# A helical minibinder against a helix-turn-helix domain protein

The starting design is an 88-residue minibinder that lays its first two helices across a helix-turn-helix domain protein from Pseudomonadota. Nothing here has been assayed: the structures and all effects on binding are a model's predictions.

Target sequence: MPEELLSTQAAAELVDEAIPEAGGSAYWSRVLTNNRREERNPPHRIPFERIGTGAFYRREDVAAFIEFEKSRRLGVLKLSGRAAEAIRAFGIGEKGGSASGRKLNVSAVTLQLDQTTGARFVQLVTSDPLMVYRLELGEAKALAKELADVVHAGERGAR

Starting binder sequence: SPEEGMQAIADWVEGQIKELRSFVMDGSYEDRELLSFLEQLDHLAEQVYDYMKRQGLPEFRPFIPQFERFLRQIRELIAEVRREIAAQ

In silico complex, binder last:
């Protein structure tokens, strides 16, 4: 069976399909081009084959890159359990303001695993002030529903 | 302990700086998305830094220059990404 080789554009479109939340196929084409540069030190260099003036990729090598990027993106700004616990214990970001009047600036919402119990929970991080909250999955689900209902009502102009 | 807790936070910030620096160097993120991540990290690190200065605990003294270095590194990366955005 002939091995499928993808042009840089075709590879970028495949990555864009797999990671649609990023900057699109033009962005991924730029990423792939930079990945080929010898002077760059990317954390995952994608094997490629030069045919004439074009760079081509095996589909399986693009798939490996996609899995690497997905895994790497899951770690961005994810507080470690020890760091999150320390921030909470120190009360970093707690000031003398009224709790009822503070603006909540959510900077991250992540799924975490409690290593002690094996249970999953939601971690919510705010900024200004910096606070770390833990929500059981059931609590997070209930909160999500409450938020959705309120937002829906607000968009329709109801109270 | 205060020292152990702050060490955990410092280790996390250092790891995030290394990871975000690699993204800047390899172009793995759209420049504006990367800038947003860097600005969020800067804000978090600054809040920790300000907290340590306000508390004044002797156990935090070694971390003060470390966080000053972190903030410089983050802001250098922010400047680099902004220059790349401006050049587009």
């Amino acid at each position: 069976m002939p091995e499928e080789l993808l042009s840089t554009q075709a590879a970028a479109e495949l990555v864009d399909e797999a990671i649609p939340e990023a900057g699109g196929s033009a962005y991924w084409s730029r990423v792939l081009t930079n990945n080929r540069r010898e002077e760059r030190n990317p954390p995952h260099r994608i094997p490629f084959e030069r045919i004439g003036t074009g760079a081509f990729y095996r589909r399986e090598d693009v798939a490996a890159f996609i899995e690497f990027e997905k895994s790497r993106r899951l770690g961005v700004l994810k507080l470690s359990g020890r760091a999150a616990e320390a921030i909470r214990a120190f009360g970093i970001g707690e000031k003398g303001g009224s709790a009822s009047g503070r603006k909540l600036n959510v900077s991250a919402v992540t799924l975490q695993l409690d290593q002690t119990t094996g249970a999953r929970f939601v971690q919510l991080v705010t900024s200004d002030p910096l606070m770390v909250y833990r929500l059981e999955l059931g609590e997070a689900k209930a909160l999500a529903k409450e938020l959705a209902d309120v937002v829906h009502a607000g968009e329709r102009g109801a109270r | 302990s205060p020292e152990e807790g702050m060490q955990a936070i410092a280790d996390w910030v250092e790891g995030q700086i290394k990871e975000l620096r690699s993204f800047v160097m390899d172009g793995s993120y759209e420049d504006r998305e990367l800038l947003s991540f860097l600005e969020q990290l800067d804000h978090l690190a600054e809040q920790v830094y300000d907290y340590m200065k306000r508390q004044g605990l002797p156990e935090f003294r070694p971390f003060i220059p470390q966080f000053e270095r972190f903030l410089r590194q983050i802001r250098e990366l922010i400047a680099e990404v902004r220059r790349e955005i401006a050049a587009q």

At one end of the interface, binder Met6, Ile9, Tyr51 and Phe60 gather around target Phe90. In the middle, binder Trp12 and Gln16 hydrogen-bond to the backbone of the target stretch from Gly75 to Lys78, while binder Phe37, Gln40 and Leu41 cover target Leu77. At the other end, binder Phe23 and Asp26 meet target Arg72, and the loop after helix 1 lies against target Arg73 and Tyr27.

Each candidate carries one edit and is compared with the parent, the best design up to that point.

## Around target Leu77, Arg72 and Arg73

The first candidate changes binder Leu41 to Trp, in helix 2, and predicted affinity falls. Leu41 rests against target Leu77, whereas the Trp variant cannot be placed reliably, so its contacts are unknown. The indole may be too bulky for this spot. The parent keeps Leu41.

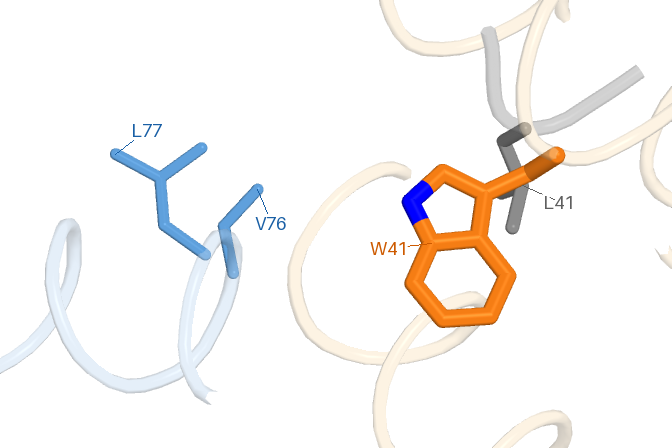
Binder Leu41 to Trp, with the old side chain in gray, the new one in orange and target Val76 and Leu77 in blue. Here and below, any dashes link polar atoms that lie close in one sampled model; some don't hold up in repeat predictions, and the text doesn't count them.

In the binder loop, Tyr29 to Trp leaves predicted affinity about level. Tyr29 lies against target Arg73. Trp keeps that contact, reaches target Val76 and makes a backbone hydrogen bond to target Tyr27. These additions bring no evident benefit, and the edit is dropped.

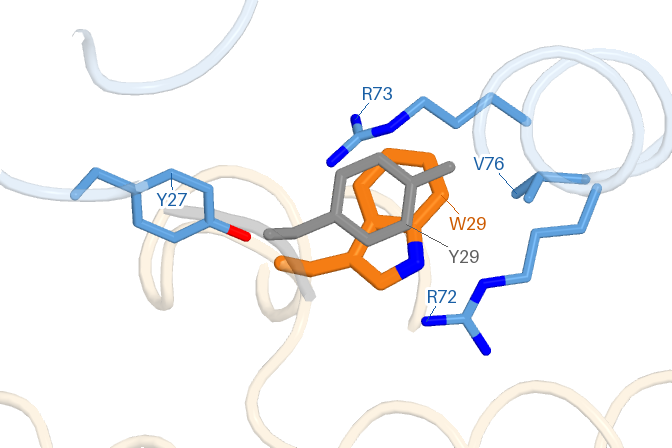
Binder Tyr29 to Trp, with target Tyr27, Arg72, Arg73 and Val76.

With Glu19 to Tyr, in binder helix 1, predicted affinity hardly moves. Glu19 only grazes target Arg72, and the Tyr ring settles on target Gly75. That contact alone appears to be worth little, so the parent is unchanged.

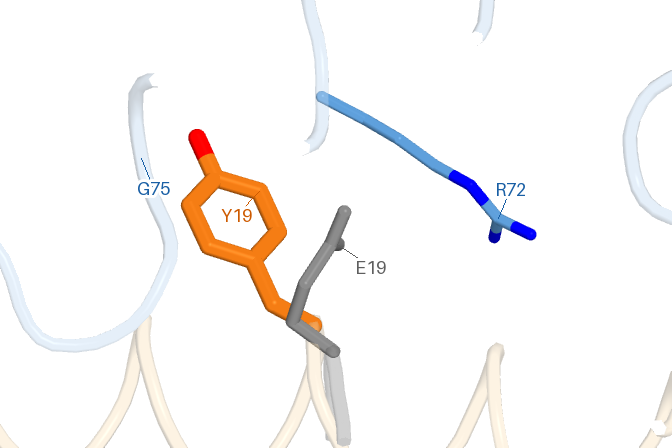
Binder Glu19 to Tyr, beside target Arg72 and Gly75.

Back in the binder loop, Tyr29 to Asp makes predicted affinity fall. The ring that lay on target Arg73 is gone, and the variant has no dependable modelled position. An acid might seem a natural partner for arginine, but a short, charged side chain probably replaces the nonpolar bulk poorly. The edit is set aside.

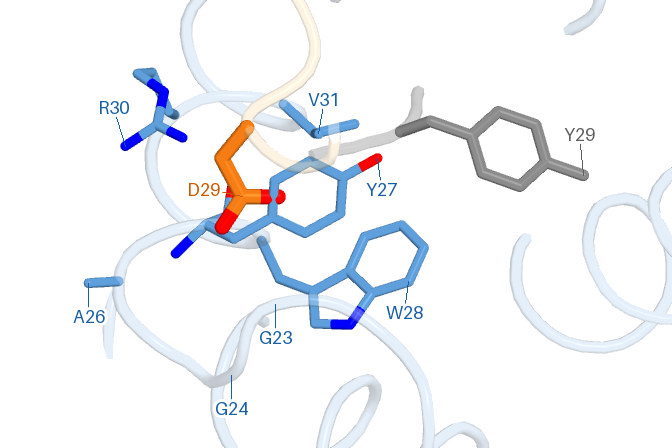
Binder Tyr29 to Asp, laid onto the parent's pose, with target Gly23, Gly24, Ala26, Tyr27, Trp28, Arg30 and Val31.

At the same position, Tyr29 to Met makes predicted affinity rise. Met gives up the packing on target Arg73 and forms a backbone hydrogen bond to target Tyr27. Nearby, binder Phe23 takes up contact with Arg73, and binder Gly27 gains its own backbone bond to target Tyr27. Against this, binder Glu30 stops packing on that tyrosine, and binder Asp26 comes near the like charge of target Glu69.

Trp29 also bonds to target Tyr27, so that bond alone does not account for the rise. A flexible, nonaromatic hydrophobic side chain may let the whole loop settle better. This candidate becomes the parent.

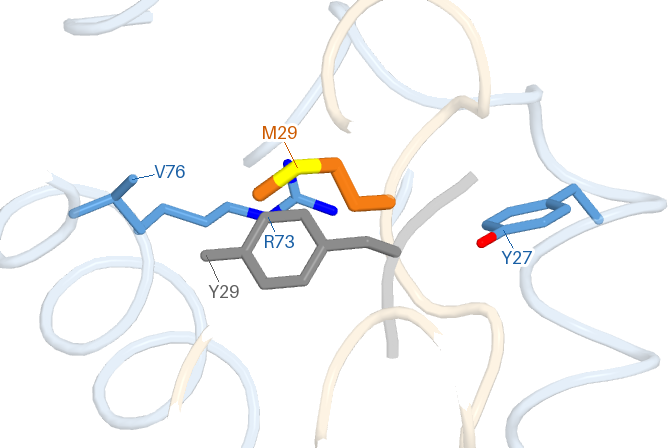
Binder Tyr29 to Met, with target Tyr27, Arg73 and Val76.

## The target's Phe90 patch and the binder loop

Changing binder Tyr51 to Phe, in helix 2, has little effect on predicted affinity. Either ring sits against target Phe90 and Ile92, which suggests that the aromatic surface does the work and the hydroxyl is dispensable. Tyr51 stays.

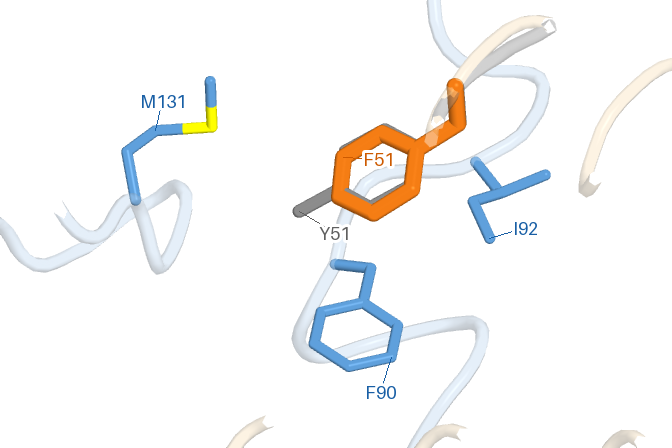
Binder Tyr51 to Phe, with the parent laid onto the new pose, beside target Phe90, Ile92 and Met131.

In the binder loop, Met29 to Leu holds predicted affinity about steady. Leu retains the backbone hydrogen bond to target Tyr27 and adds contact with target Arg73, while a neighbouring backbone bond to Tyr27 passes from binder Gly27 to Glu30. The two aliphatic residues seem interchangeable here, and Met29 is carried forward.

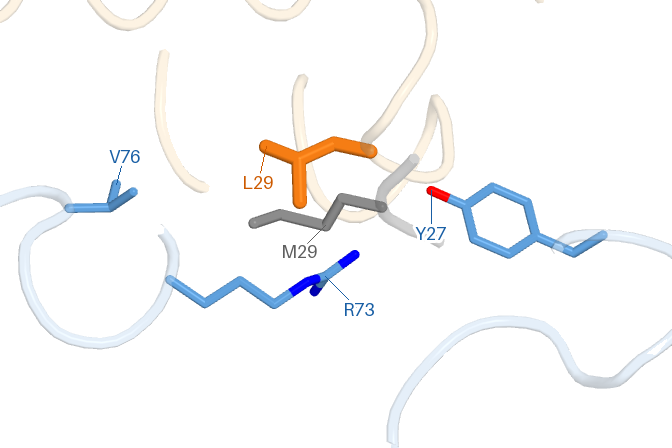
Binder Met29 to Leu, with target Tyr27, Arg73 and Val76.

At the start of binder helix 1, Pro2 to Met produces no clear change in predicted affinity. Pro2 scarcely reaches target Phe90, while Met lies against it. Other binder residues already surround that ring, so further cover may add little. The parent keeps Pro2.

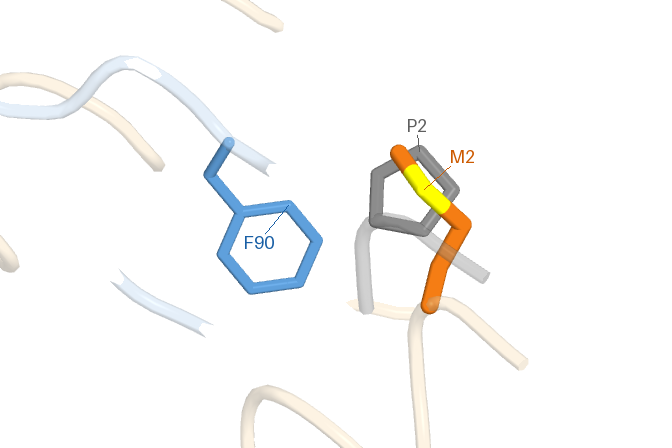
Binder Pro2 to Met, next to target Phe90.

## Along the target from Arg72 to Ala83

When binder Trp12 is changed to Ile, in helix 1, predicted affinity falls. Trp12 spreads over the target loop from Leu77 onward, touches target Ala83 and hydrogen-bonds to the backbone of target Lys78. The Ile variant yields no trustworthy pose. Ile covers less surface and has no side-chain group for hydrogen bonding, a combination that may explain the fall. The edit is not kept.

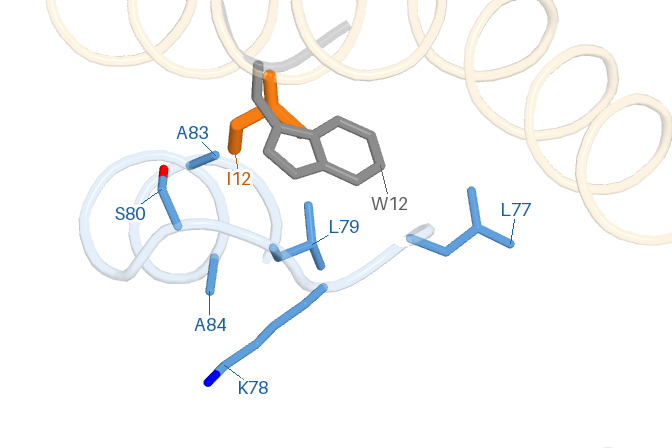
Binder Trp12 to Ile, laid onto the parent's pose, with target Leu77, Lys78, Leu79, Ser80, Ala83 and Ala84.

Two turns along the same helix, Glu19 to Leu makes predicted affinity rise sharply. In this parent, Glu19 leans only on target Arg72. Leu spans target Arg72, Gly75 and Val76, and binder Ser28 gains a hydrogen bond to target Glu69.

The arginine's carbon chain, the glycine and the valine offer a largely nonpolar surface. Leu probably fits it better than charged Glu, or than the larger Tyr, which in an earlier parent reaches only Gly75. This candidate, carrying Leu19 and Met29, is the new parent.

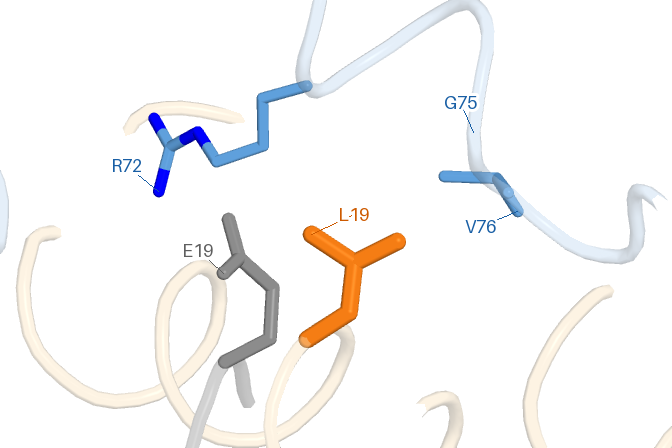
Binder Glu19 to Leu, with target Arg72, Gly75 and Val76.

In binder helix 2, Leu41 to Phe leaves predicted affinity essentially where it is. Both side chains touch target Leu77. Taken with the Trp candidate, this suggests room for a single ring but no reward for extra size. Leu41 remains.

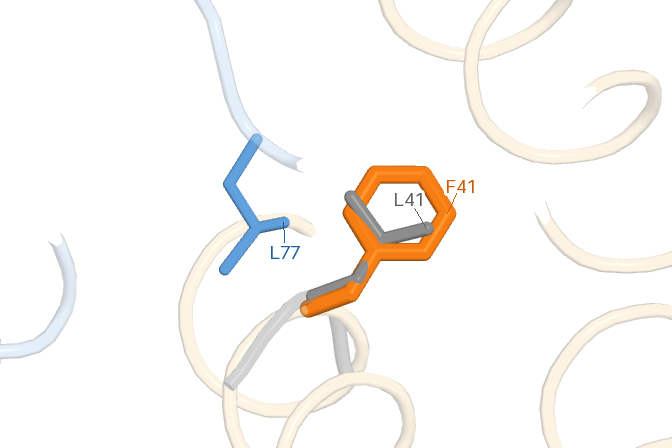
Binder Leu41 to Phe, beside target Leu77.

The next candidate changes binder Trp12 to Asp, and predicted affinity is about the same. Asp loses the indole's contacts with target Leu77 and Lys78 but still touches Leu79 and Ala83. It also meets target Ser80, hydrogen-bonding to both its backbone and its side chain. Binder Gln16 picks up the bond to the target Lys78 backbone, binder Ala8 reaches target Ala83, and binder Leu44 trades target Leu130 for Leu79.

The new polar contacts plausibly offset the lost ring, an option that Ile lacks. The parent retains Trp12.

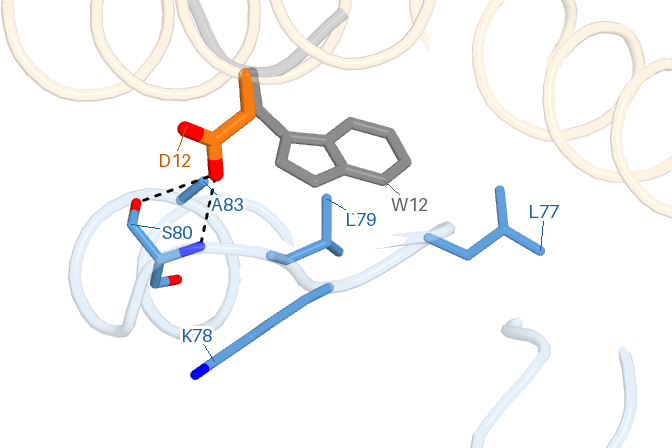
Binder Trp12 to Asp, with target Leu77, Lys78, Leu79, Ser80 and Ala83.

## The rim near target Ile92

Gln47 to Asn, in binder helix 2, barely shifts predicted affinity. Gln47 brushes target Ile92, Gly93, Ser127, Asp128 and Leu130, while the shorter Asn brushes only Ile92 and Gly93. Binder Leu44 also loses touch with target Leu130. These peripheral contacts appear to matter little, and Gln47 stays.

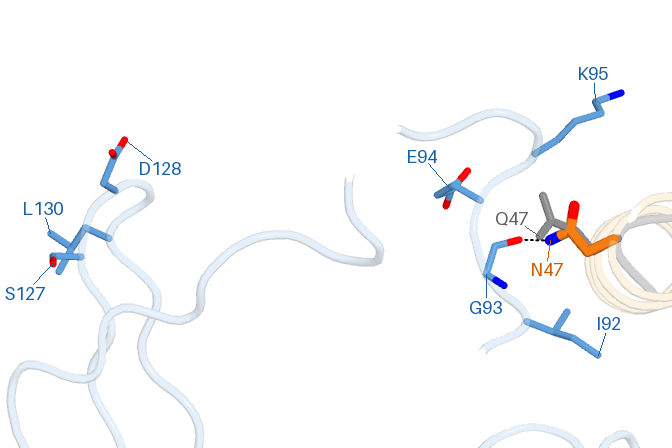
Binder Gln47 to Asn, with target Ile92, Gly93, Glu94, Lys95, Ser127, Asp128 and Leu130.

## The end of binder helix 1 against target Arg72

With binder Phe23 to Tyr, predicted affinity rises. Phe23 rests on target Arg72, Arg73 and Val76. Tyr instead lies against target Glu69 and Arg72 and hydrogen-bonds to both, as well as to the backbone of Arg73, while binder Ser28 loses its bond to Glu69. The hydroxyl likely suits this charged patch because it adds polar partners while the ring still covers the arginine. Tyr23 joins Leu19 and Met29 in the parent.

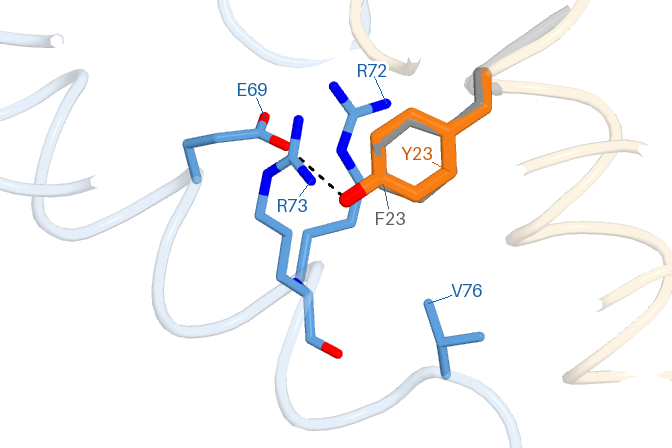
Binder Phe23 to Tyr, with target Glu69, Arg72, Arg73 and Val76.

One turn earlier, binder Leu19 to Asn makes predicted affinity fall steeply. Asn keeps contact with target Arg72 but loses Gly75 and Val76. Because Asn is near Leu in size but polar, the result supports the inference that this site needs a well-fitting hydrophobic side chain. Leu19 is retained.

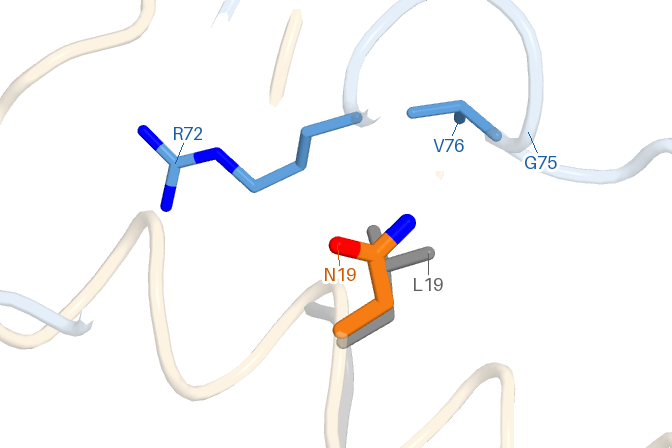
Binder Leu19 to Asn, with target Arg72, Gly75 and Val76.

Changing binder Tyr23 to Arg brings a large fall in predicted affinity. The new Arg still touches target Arg72 and bonds to its backbone, but it puts two positive charges close together and loses the bonds to target Glu69 and Arg73. Binder Leu19 also comes off target Arg72 and Gly75, and binder Ser22 off target Pro43, although binder Gln16 gains contact with target Val76. Charge repulsion may be unsettling the neighbouring packing. The parent keeps Tyr23.

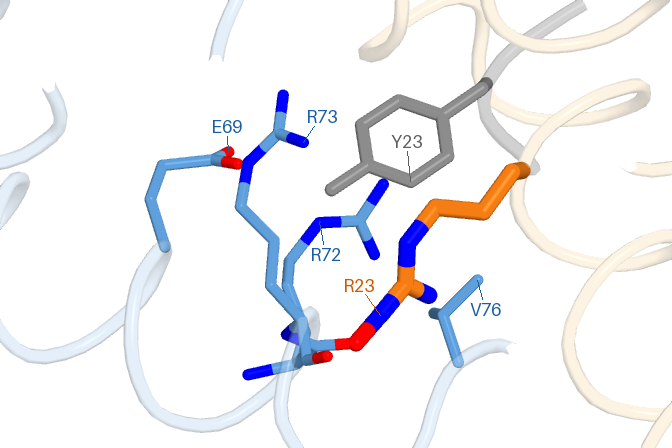
Binder Tyr23 to Arg, with target Glu69, Arg72, Arg73 and Val76.

At the tip of the helix, binder Asp26 to Glu makes predicted affinity fall. Both acids sit against target Pro42 and Pro43 and form a salt bridge with target Arg72, so the contacts do not explain the difference. Asp26 stays.

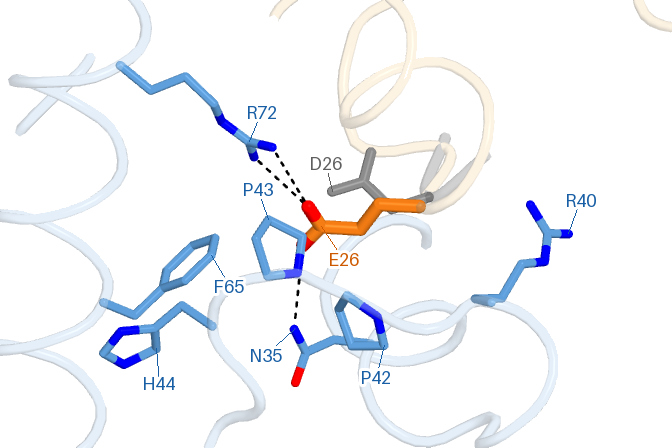
Binder Asp26 to Glu, with target Asn35, Arg40, Pro42, Pro43, His44, Phe65 and Arg72.

## The whole interface

The best design of the series combines Glu19 to Leu, Phe23 to Tyr and Tyr29 to Met. Its predicted affinity is far above that of the start, and its interface is modelled with confidence.

Final binder sequence: SPEEGMQAIADWVEGQIKLLRSYVMDGSMEDRELLSFLEQLDHLAEQVYDYMKRQGLPEFRPFIPQFERFLRQIRELIAEVRREIAAQ

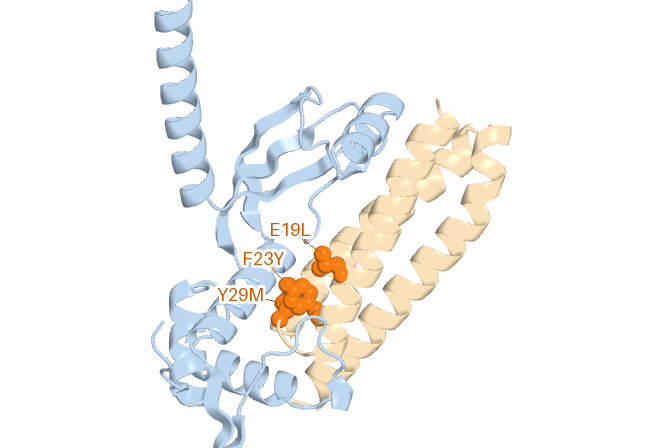
The whole final complex, with the target in pale blue, the binder in pale orange and the side chains that differ from the start as orange spheres.

The predictions favor a binder that surrounds target Arg72 with complementary chemistry: Leu at position 19 for the nonpolar surface running to target Gly75 and Val76, Tyr at 23 for packing and hydrogen bonds, and the short acid Asp at 26 for the salt bridge. In the binder loop, they favor aliphatic Met or Leu at 29 over an aromatic ring.

In the middle, they favor a side chain at binder position 12 that can hydrogen-bond to the target loop, as Trp and Asp do, and Leu or Phe at 41 over target Leu77. Binder Gln16 and the hydrophobic cluster around target Phe90 persist in the final model, while edits at binder positions 2, 47 and 51 make little difference. The binder residues to avoid, by these predictions, are Ile at 12, Glu or Asn at 19, Arg at 23, Glu at 26, Asp at 29 and Trp at 41.